The surface that the binder covered on its target, a polymerase nucleotidyl transferase domain-containing protein from Chitinophagaceae, was built from helices, strands and loops, with hydrophobic patches lying among acidic side chains. The binder was a 64-residue minibinder. All structures and binding effects described here were computed, and none should be taken as an experimental finding.

Target sequence: MEIKDFNSLQTYFRKERIFDQYGLDQIGVFGSLARGERFHDIDLMIDSPVSVEVLLRLQQKMETDLQTPVDIMLKDLAEPIILFRAMKDVKYATRD

Starting binder sequence: PPASWEKLAPRTLPLDSGGTVDVDVYFDRDTRRIVVTLRSEEVLSGELQRGIKEMMIRQYEKLL

Predicted complex (target, then binder):
């Protein structure tokens, strides 16, 4: 499945059962993809309380499936300026 | 740490085991690169350590 925009990425998350498989309630998407621009990577903001191993496995799965770099930011641990920039354009993918 | 390394806010990350890893992030003024060191009471595999460091480096390099 080719990712073109936020909606296709949310469809991928639902098709692959990402929320259930990785214990996530929502996934923040920010950066060029969230703004509807040409993108070269996928920026995710995670606010669910999961281990770093879970995050690394998710990153590896997505990079394999989508053939695109995936950058994961933990919302609660992000530097304030990085968080501020992400929050300006974040869109939240949900299970339903 | 060397005097040329500016320390950024440290982070503590949860592990599958229920334990933690402490992550120290520095900006090296001489090389202008992000440096990440890890501290844990648990023995972490080399692969896990590399993954954590790469994830943190990529995040902080967005500040540069």

The binder's first strand and the following loop ran past target Leu77 and Ser51 to Glu53. Its helix reached from target Val52 and Leu56 to Asp71 and Ile82. Every substitution below was made in the binder, on the best design so far.

In trial 1, the binder bearing Leu15 to Phe and Ile52 to Val was predicted to engage the target far less tightly than the starting design. Phe15 added contact with target Val52, but the shortened residue 52 almost lost it, and binder Leu48 and Met55 left target Glu53 and Leu56, respectively. The helix may have been seated less well.

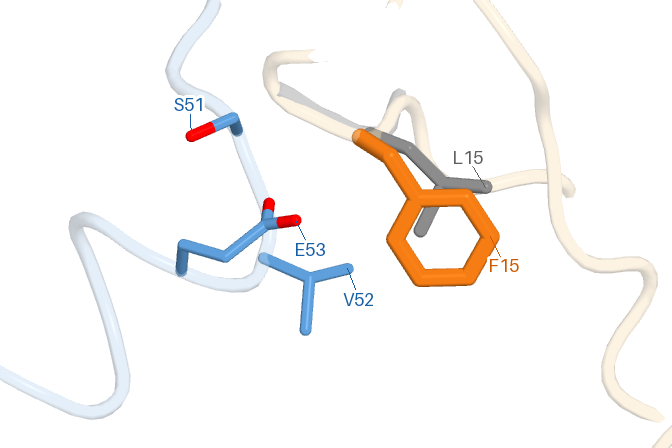
Leu15 to Phe beside target Ser51, Val52 and Glu53, with the old side chain gray, the new one orange and the target residues blue. Dashes in these pictures mark polar contacts in a single prediction; the description keeps to bonds found in a majority of the models.

After Leu13 to His, Leu48 to Val and Arg58 to Met in trial 2, the modelled binder held on far more loosely. His13 gained a hydrogen bond to the backbone of target Val50, but Val48 only grazed the target, and Met58 could not keep arginine's salt bridges to target Glu63 and Asp71.

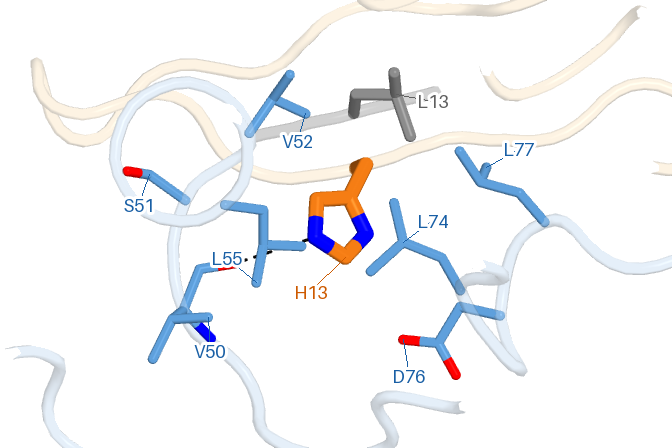
Leu13 to His among target Val50, Val52, Leu74 and Leu77.

In trial 3, the complex with the Leu15 to Ala and Asp16 to Glu variant was computed to be less tight. The small alanine scarcely reached target Glu53, while Glu16 kept the salt bridge to target Arg57 but lost the hydrogen bond to target Ser51. Either loss could have mattered.

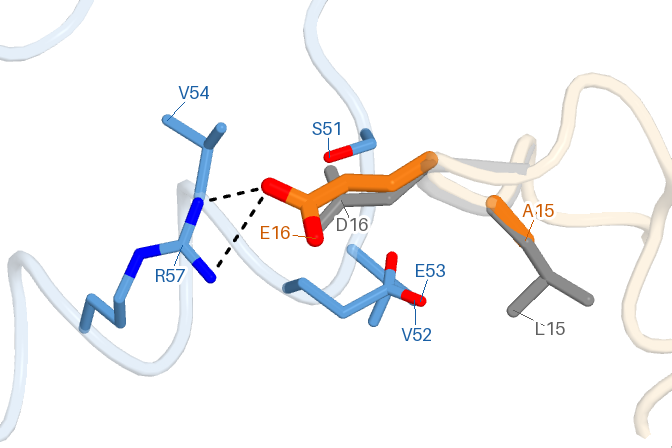
Asp16 to Glu and Leu15 to Ala near target Ser51, Glu53 and Arg57.

The binder bearing Ala9 to Lys, Arg11 to Tyr and Leu15 to Asn in trial 4 was predicted to engage far less tightly. Tyr11 preserved the contacts with target Leu77 but gave up the salt bridge to target Glu79, which Lys9 hardly reached. Asn15 lost leucine's packing against target Glu53.

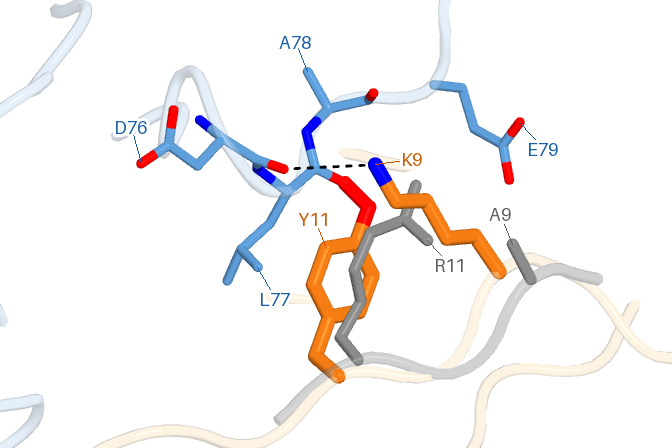
Arg11 to Tyr and Ala9 to Lys beside target Leu77, Ala78 and Glu79.

After Ile52 to Ser and Tyr60 to Arg in trial 5, the predicted hold was far looser. The isoleucine had rested against target Val52, and the tyrosine had hydrogen-bonded to target Glu79. The variant could not be placed reliably, so its contacts were unknown, though serine offers little to a hydrophobic partner.

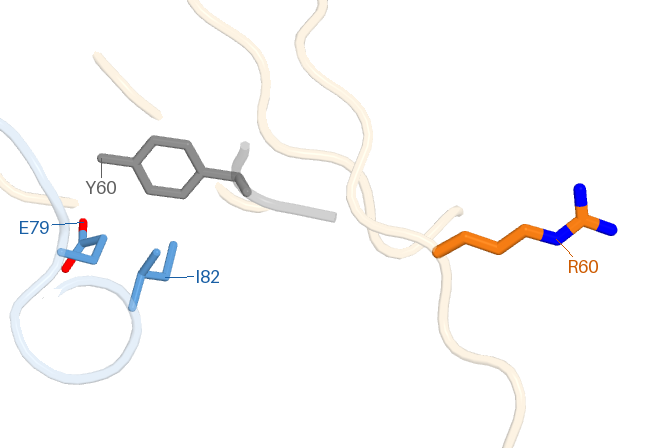
Tyr60 to Arg, overlaid on the earlier design's pose, near target Glu79 and Ile82.

In trial 6, the Leu48 to Phe and Lys62 to Phe variant formed a complex computed to be less tight. Phe48 spread across target Val52, Glu53 and Leu56, but Phe62 traded salt bridges to target Asp43 and Asp71 for contact with target Ile82. The added packing may not have repaid the lost charge pairing.

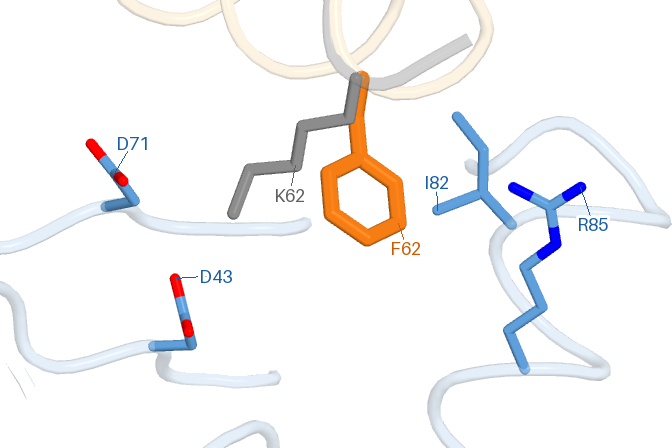
Lys62 to Phe among target Asp43, Asp71, Ile82 and Arg85.

The binder bearing Leu48 to Tyr and Gly51 to Lys in trial 7's place of numbering is described below as trial 8; trial 7 itself combined Pro14 to Gly, Arg58 to Glu and Leu63 to Gln, and was predicted to engage about as tightly as the best design so far. Gly14 kept the backbone hydrogen bond to target Val52, and Gln63 still touched target Glu79 and Ile82. Glu58 lost arginine's salt bridges and faced the like charge of target Asp71. The contacts did not explain this tolerance, and the substitutions were not kept.

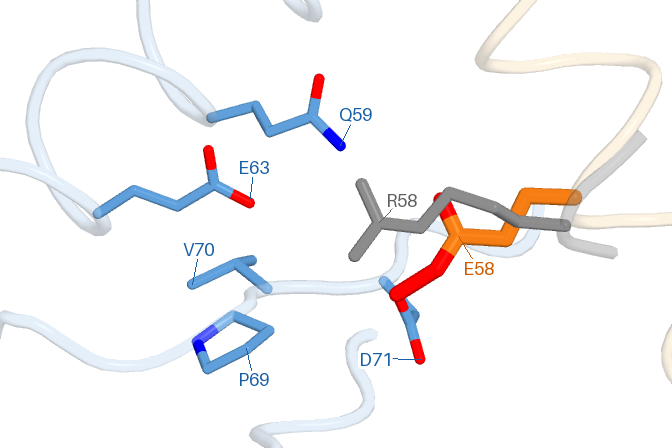
Arg58 to Glu near target Glu63, Val70 and Asp71.

After Leu48 to Tyr and Gly51 to Lys in trial 8, the modelled binder held on more loosely. Both new side chains lay against target Leu56, and Tyr48 hydrogen-bonded to target Glu53. These gains left the decline unexplained: extra contacts did not guarantee a better prediction.

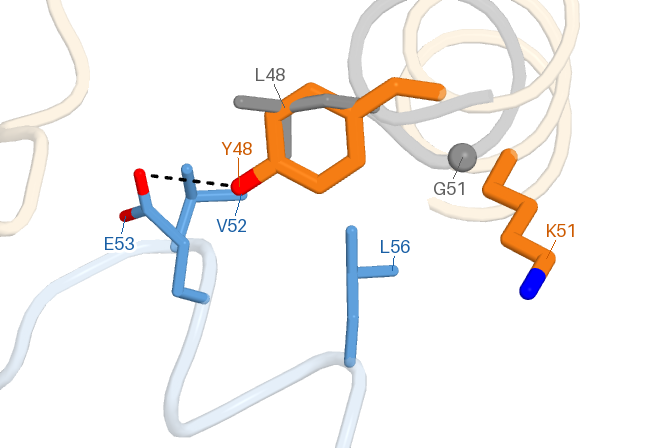
Leu48 to Tyr and Gly51 to Lys beside target Val52, Glu53 and Leu56.

In trial 9, the complex with the Leu48 to Pro, Gly51 to Pro and Lys62 to Glu variant was computed to be far weaker. No dependable arrangement emerged. The prolines probably disrupted the binder's helix, and glutamate may have been repelled by target Asp43 and Asp71, the lysine's former partners.

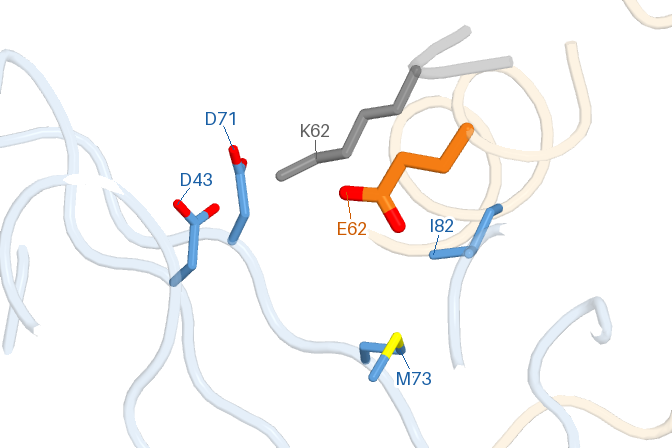
Lys62 to Glu, overlaid on the earlier design's pose, near target Asp43 and Asp71.

The binder bearing Leu15 to Asp and Leu63 to Ala in trial 10 was predicted to engage far less tightly. Asp15 only brushed target Glu53, and Ala63 kept target Ile82 but fell short of target Glu79 and Ile81. Both strand and helix thus lost packing, a plausible cause.

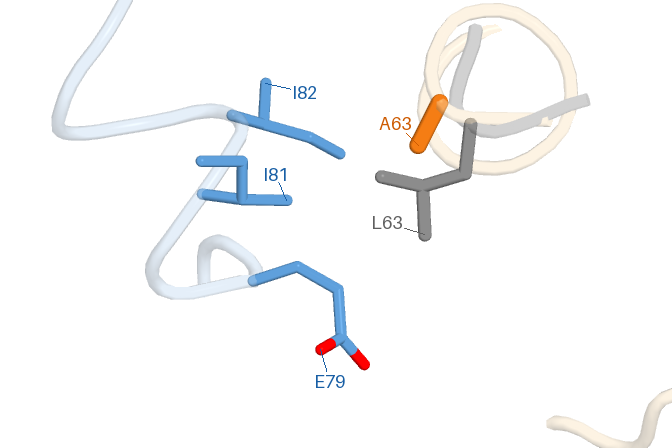
Leu63 to Ala beside target Glu79, Ile81 and Ile82.

After Leu15 to Gln and Gln59 to Met in trial 11, the expected hold was far looser. Met59 touched target Met73 as glutamine had, whereas Gln15 lost close contact with target Glu53. That pointed toward position 15 without isolating it.

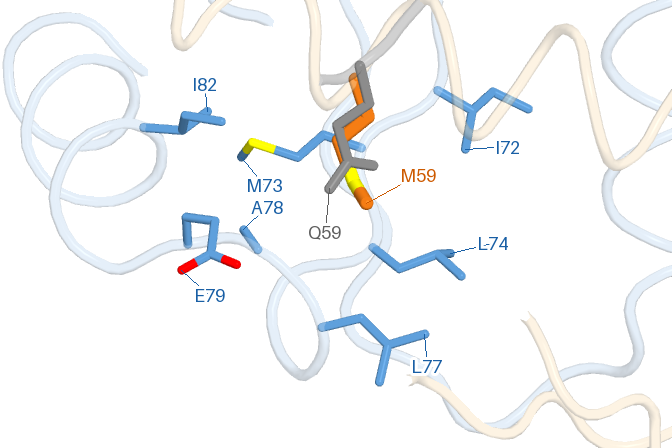
Gln59 to Met near target Met73, Glu79 and Ile82.

In trial 12, the Leu15 to Phe and Gln59 to Met variant gave a complex computed to be far weaker. Met59 again met target Met73. As in trial 1, Phe15 reached target Val52 and Glu53 while binder Leu48 lost the latter, suggesting that the ring displaced its neighbor. The starting design remained the best design so far.

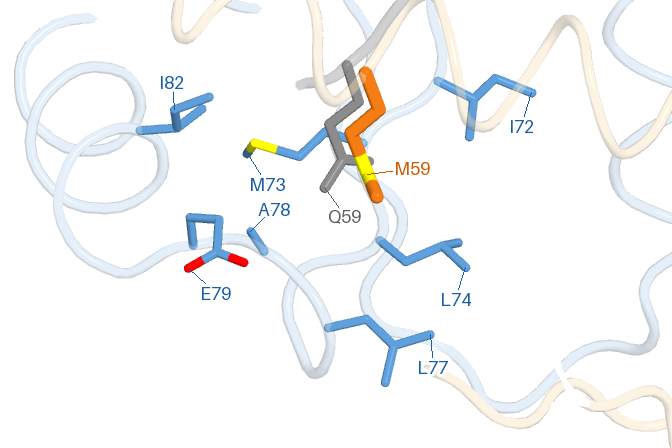
Gln59 to Met among target Ile72, Met73 and Leu74.

The binder bearing Asp16 to Lys and Gln59 to Glu in trial 13 was predicted to engage more tightly. Lys16 gave up aspartate's hydrogen bond to target Ser51 and salt bridge to target Arg57, but removed a negative charge beside target Glu53. Glu59 exchanged contact with target Met73 for a hydrogen bond to the backbone of target Glu79, and binder Met55 gained target Val52 and Leu55. Reduced repulsion, the new bond or both may have helped. Both substitutions were carried forward.

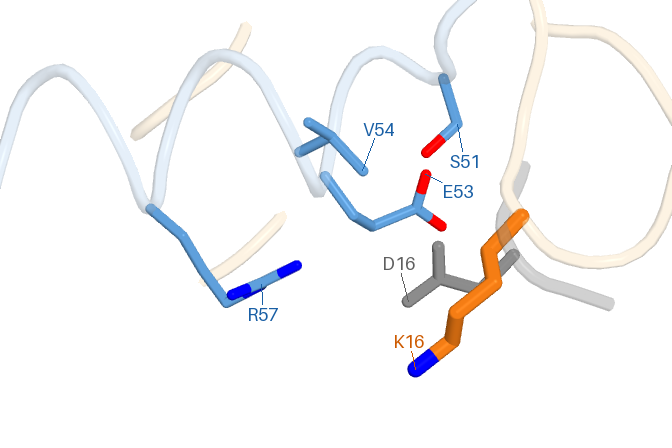
Asp16 to Lys near target Ser51, Glu53 and Arg57.

After Arg58 to Asp and Glu59 to Gln in trial 14, the modelled binder held on far more loosely than the new best design so far. Asp58 lost the salt bridges and sat near the like charge of target Asp71, while Gln59 dropped the bond to the backbone of target Glu79. Since trial 7 had tolerated an acid at position 58, charge reversal alone was an incomplete explanation.

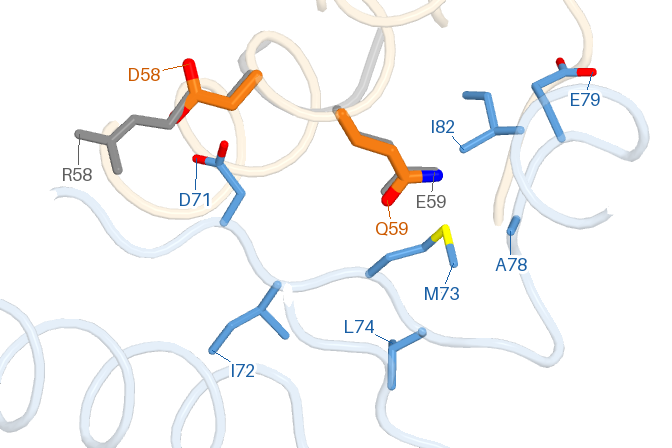
Glu59 to Gln and Arg58 to Asp near target Asp71, Met73 and Glu79.

In trial 15, the complex with the Arg11 to Tyr and Arg58 to Lys variant was computed to be far less tight. Lys58 retained the salt bridges but lost the hydrogen bond to the backbone of target Val70. Tyr11 lost target Ala78, and binder Leu13 and Met55 came away from target Val52, so poorer packing may have contributed.

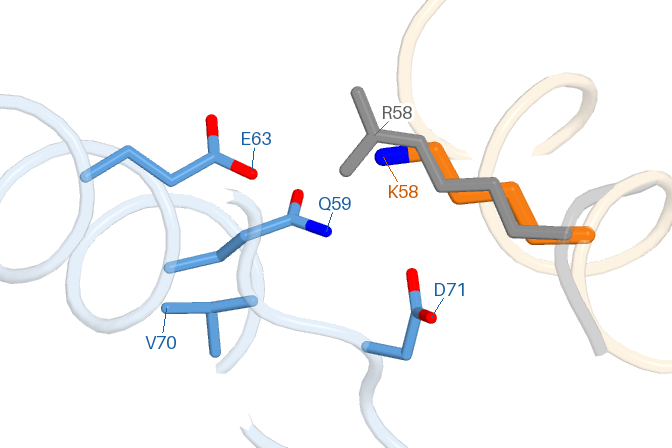
Arg58 to Lys beside target Glu63, Val70 and Asp71.

The binder bearing Leu15 to Asp and Arg58 to His in trial 16 was predicted to engage far less tightly. Its placement was too uncertain to assign contacts. Aspartate may have been unwelcome where leucine had met target Glu53, and the mostly neutral histidine was unlikely to reproduce arginine's salt bridges.

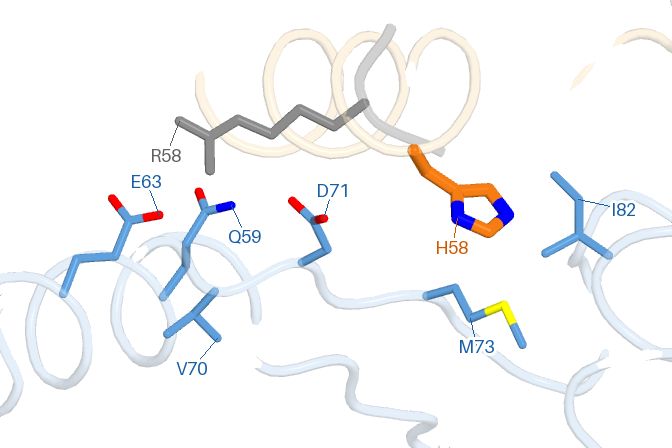
Arg58 to His, overlaid on the earlier design's pose, near target Glu63 and Asp71.

After Leu15 to Lys, Glu59 to Asn and Leu63 to Tyr in trial 17, the predicted hold was far looser. Lys15 formed a salt bridge with target Glu53, but binder Lys16 and Leu48 stopped packing there. Asn59 bonded to the target backbone at Ile72 instead of Glu79, and Tyr63 retained only target Ile82. The lost packing may have outweighed the new charge pairing.

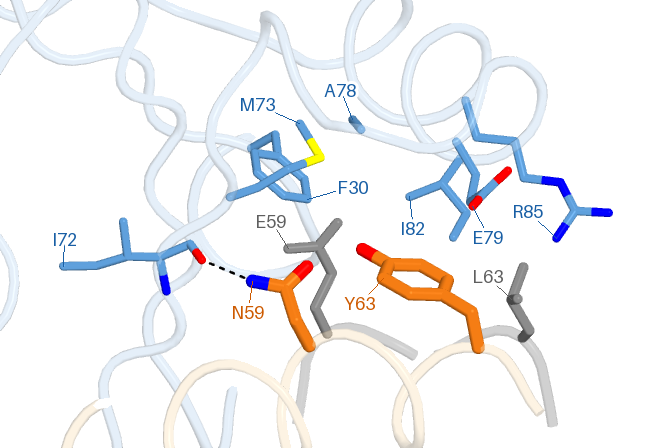
Leu63 to Tyr and Glu59 to Asn among target Ile72, Glu79 and Ile82.

In trial 18, the Glu54 to Gln and Met56 to Phe variant formed a complex computed to be tighter. Neither position touched the target consistently before or after, so the effect was presumably indirect. Binder Glu47 gained a hydrogen bond to target Gln60, and binder Met55 and Glu59 reached target Ile72 and Met73, respectively, although binder Pro14 lost its backbone bond to target Val52. The helix may have settled differently. Both substitutions were kept.

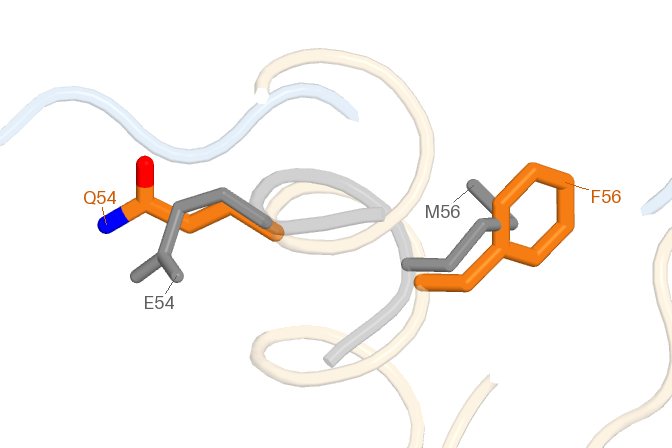
Glu54 to Gln and Met56 to Phe, with no target residue close enough to be drawn.

The binder bearing Thr12 to Glu, Leu13 to Ile and Pro14 to Val in trial 19 was predicted to engage more tightly than the best design so far. Glu12 only skimmed target Leu77, as threonine had, Ile13 kept target Val52, and Val14 made no lasting contact. Binder Leu15 and Lys16 gained packing against target Glu53 and Ser51, respectively. Isoleucine and valine favor strand conformations and may have positioned these neighbors better. All three substitutions were kept.

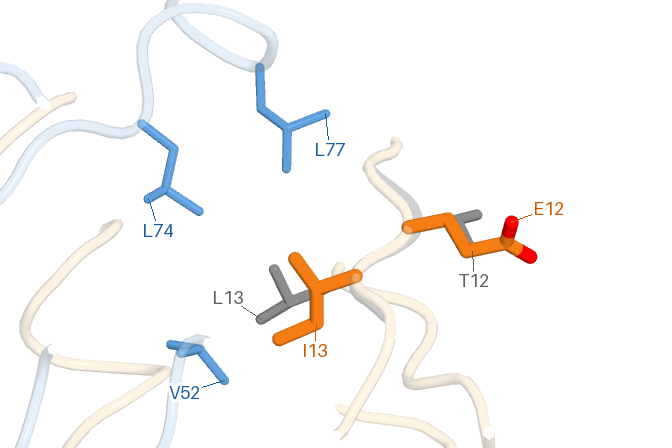
Leu13 to Ile and Thr12 to Glu near target Val52, Leu74 and Leu77.

That design, combining trials 13, 18 and 19, was the best overall. It had a confidently modelled interface and was predicted to bind far more tightly than the start.

Final binder sequence: PPASWEKLAPREIVLKSGGTVDVDVYFDRDTRRIVVTLRSEEVLSGELQRGIKQMFIREYEKLL

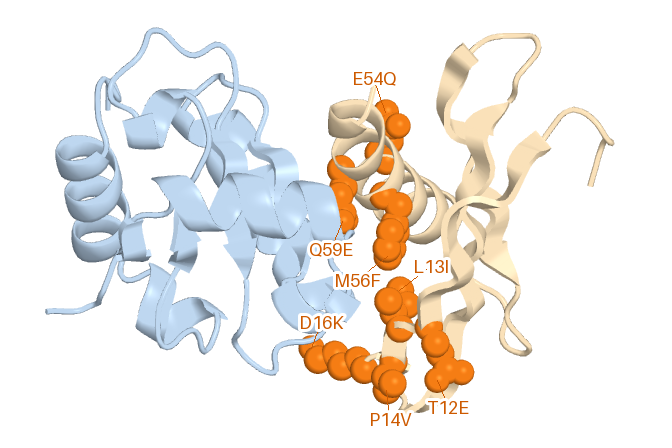
The whole final complex, with the target pale blue, the binder pale orange and side chains that differ from the start as orange spheres.

For this target, the predictions favored a binder strand with Arg11 against target Leu77, an aliphatic residue 13 on target Val52, and Leu15 followed by Lys16 at target Glu53. On the binder's helix they favored hydrophobic Leu48, Ile52 and Met55 around target Val52 and Glu53, Glu59 and Tyr60 at target Glu79, and Leu63 against target Ile81 and Ile82. Basic residues at binder positions 58 and 62 complemented target Asp43, Glu63 and Asp71, although one combination tolerated Glu58 and Gln63. Residues with little direct contact, at positions 12, 14, 54 and 56, also changed in the favored designs.

The predictions disfavored prolines in the helix and every variant that replaced binder Leu15, Leu48, Ile52 or Lys62, even when contacts were added. Because substitutions always came in groups, these preferences remained inferences, with the most repeated support for keeping leucine at position 15.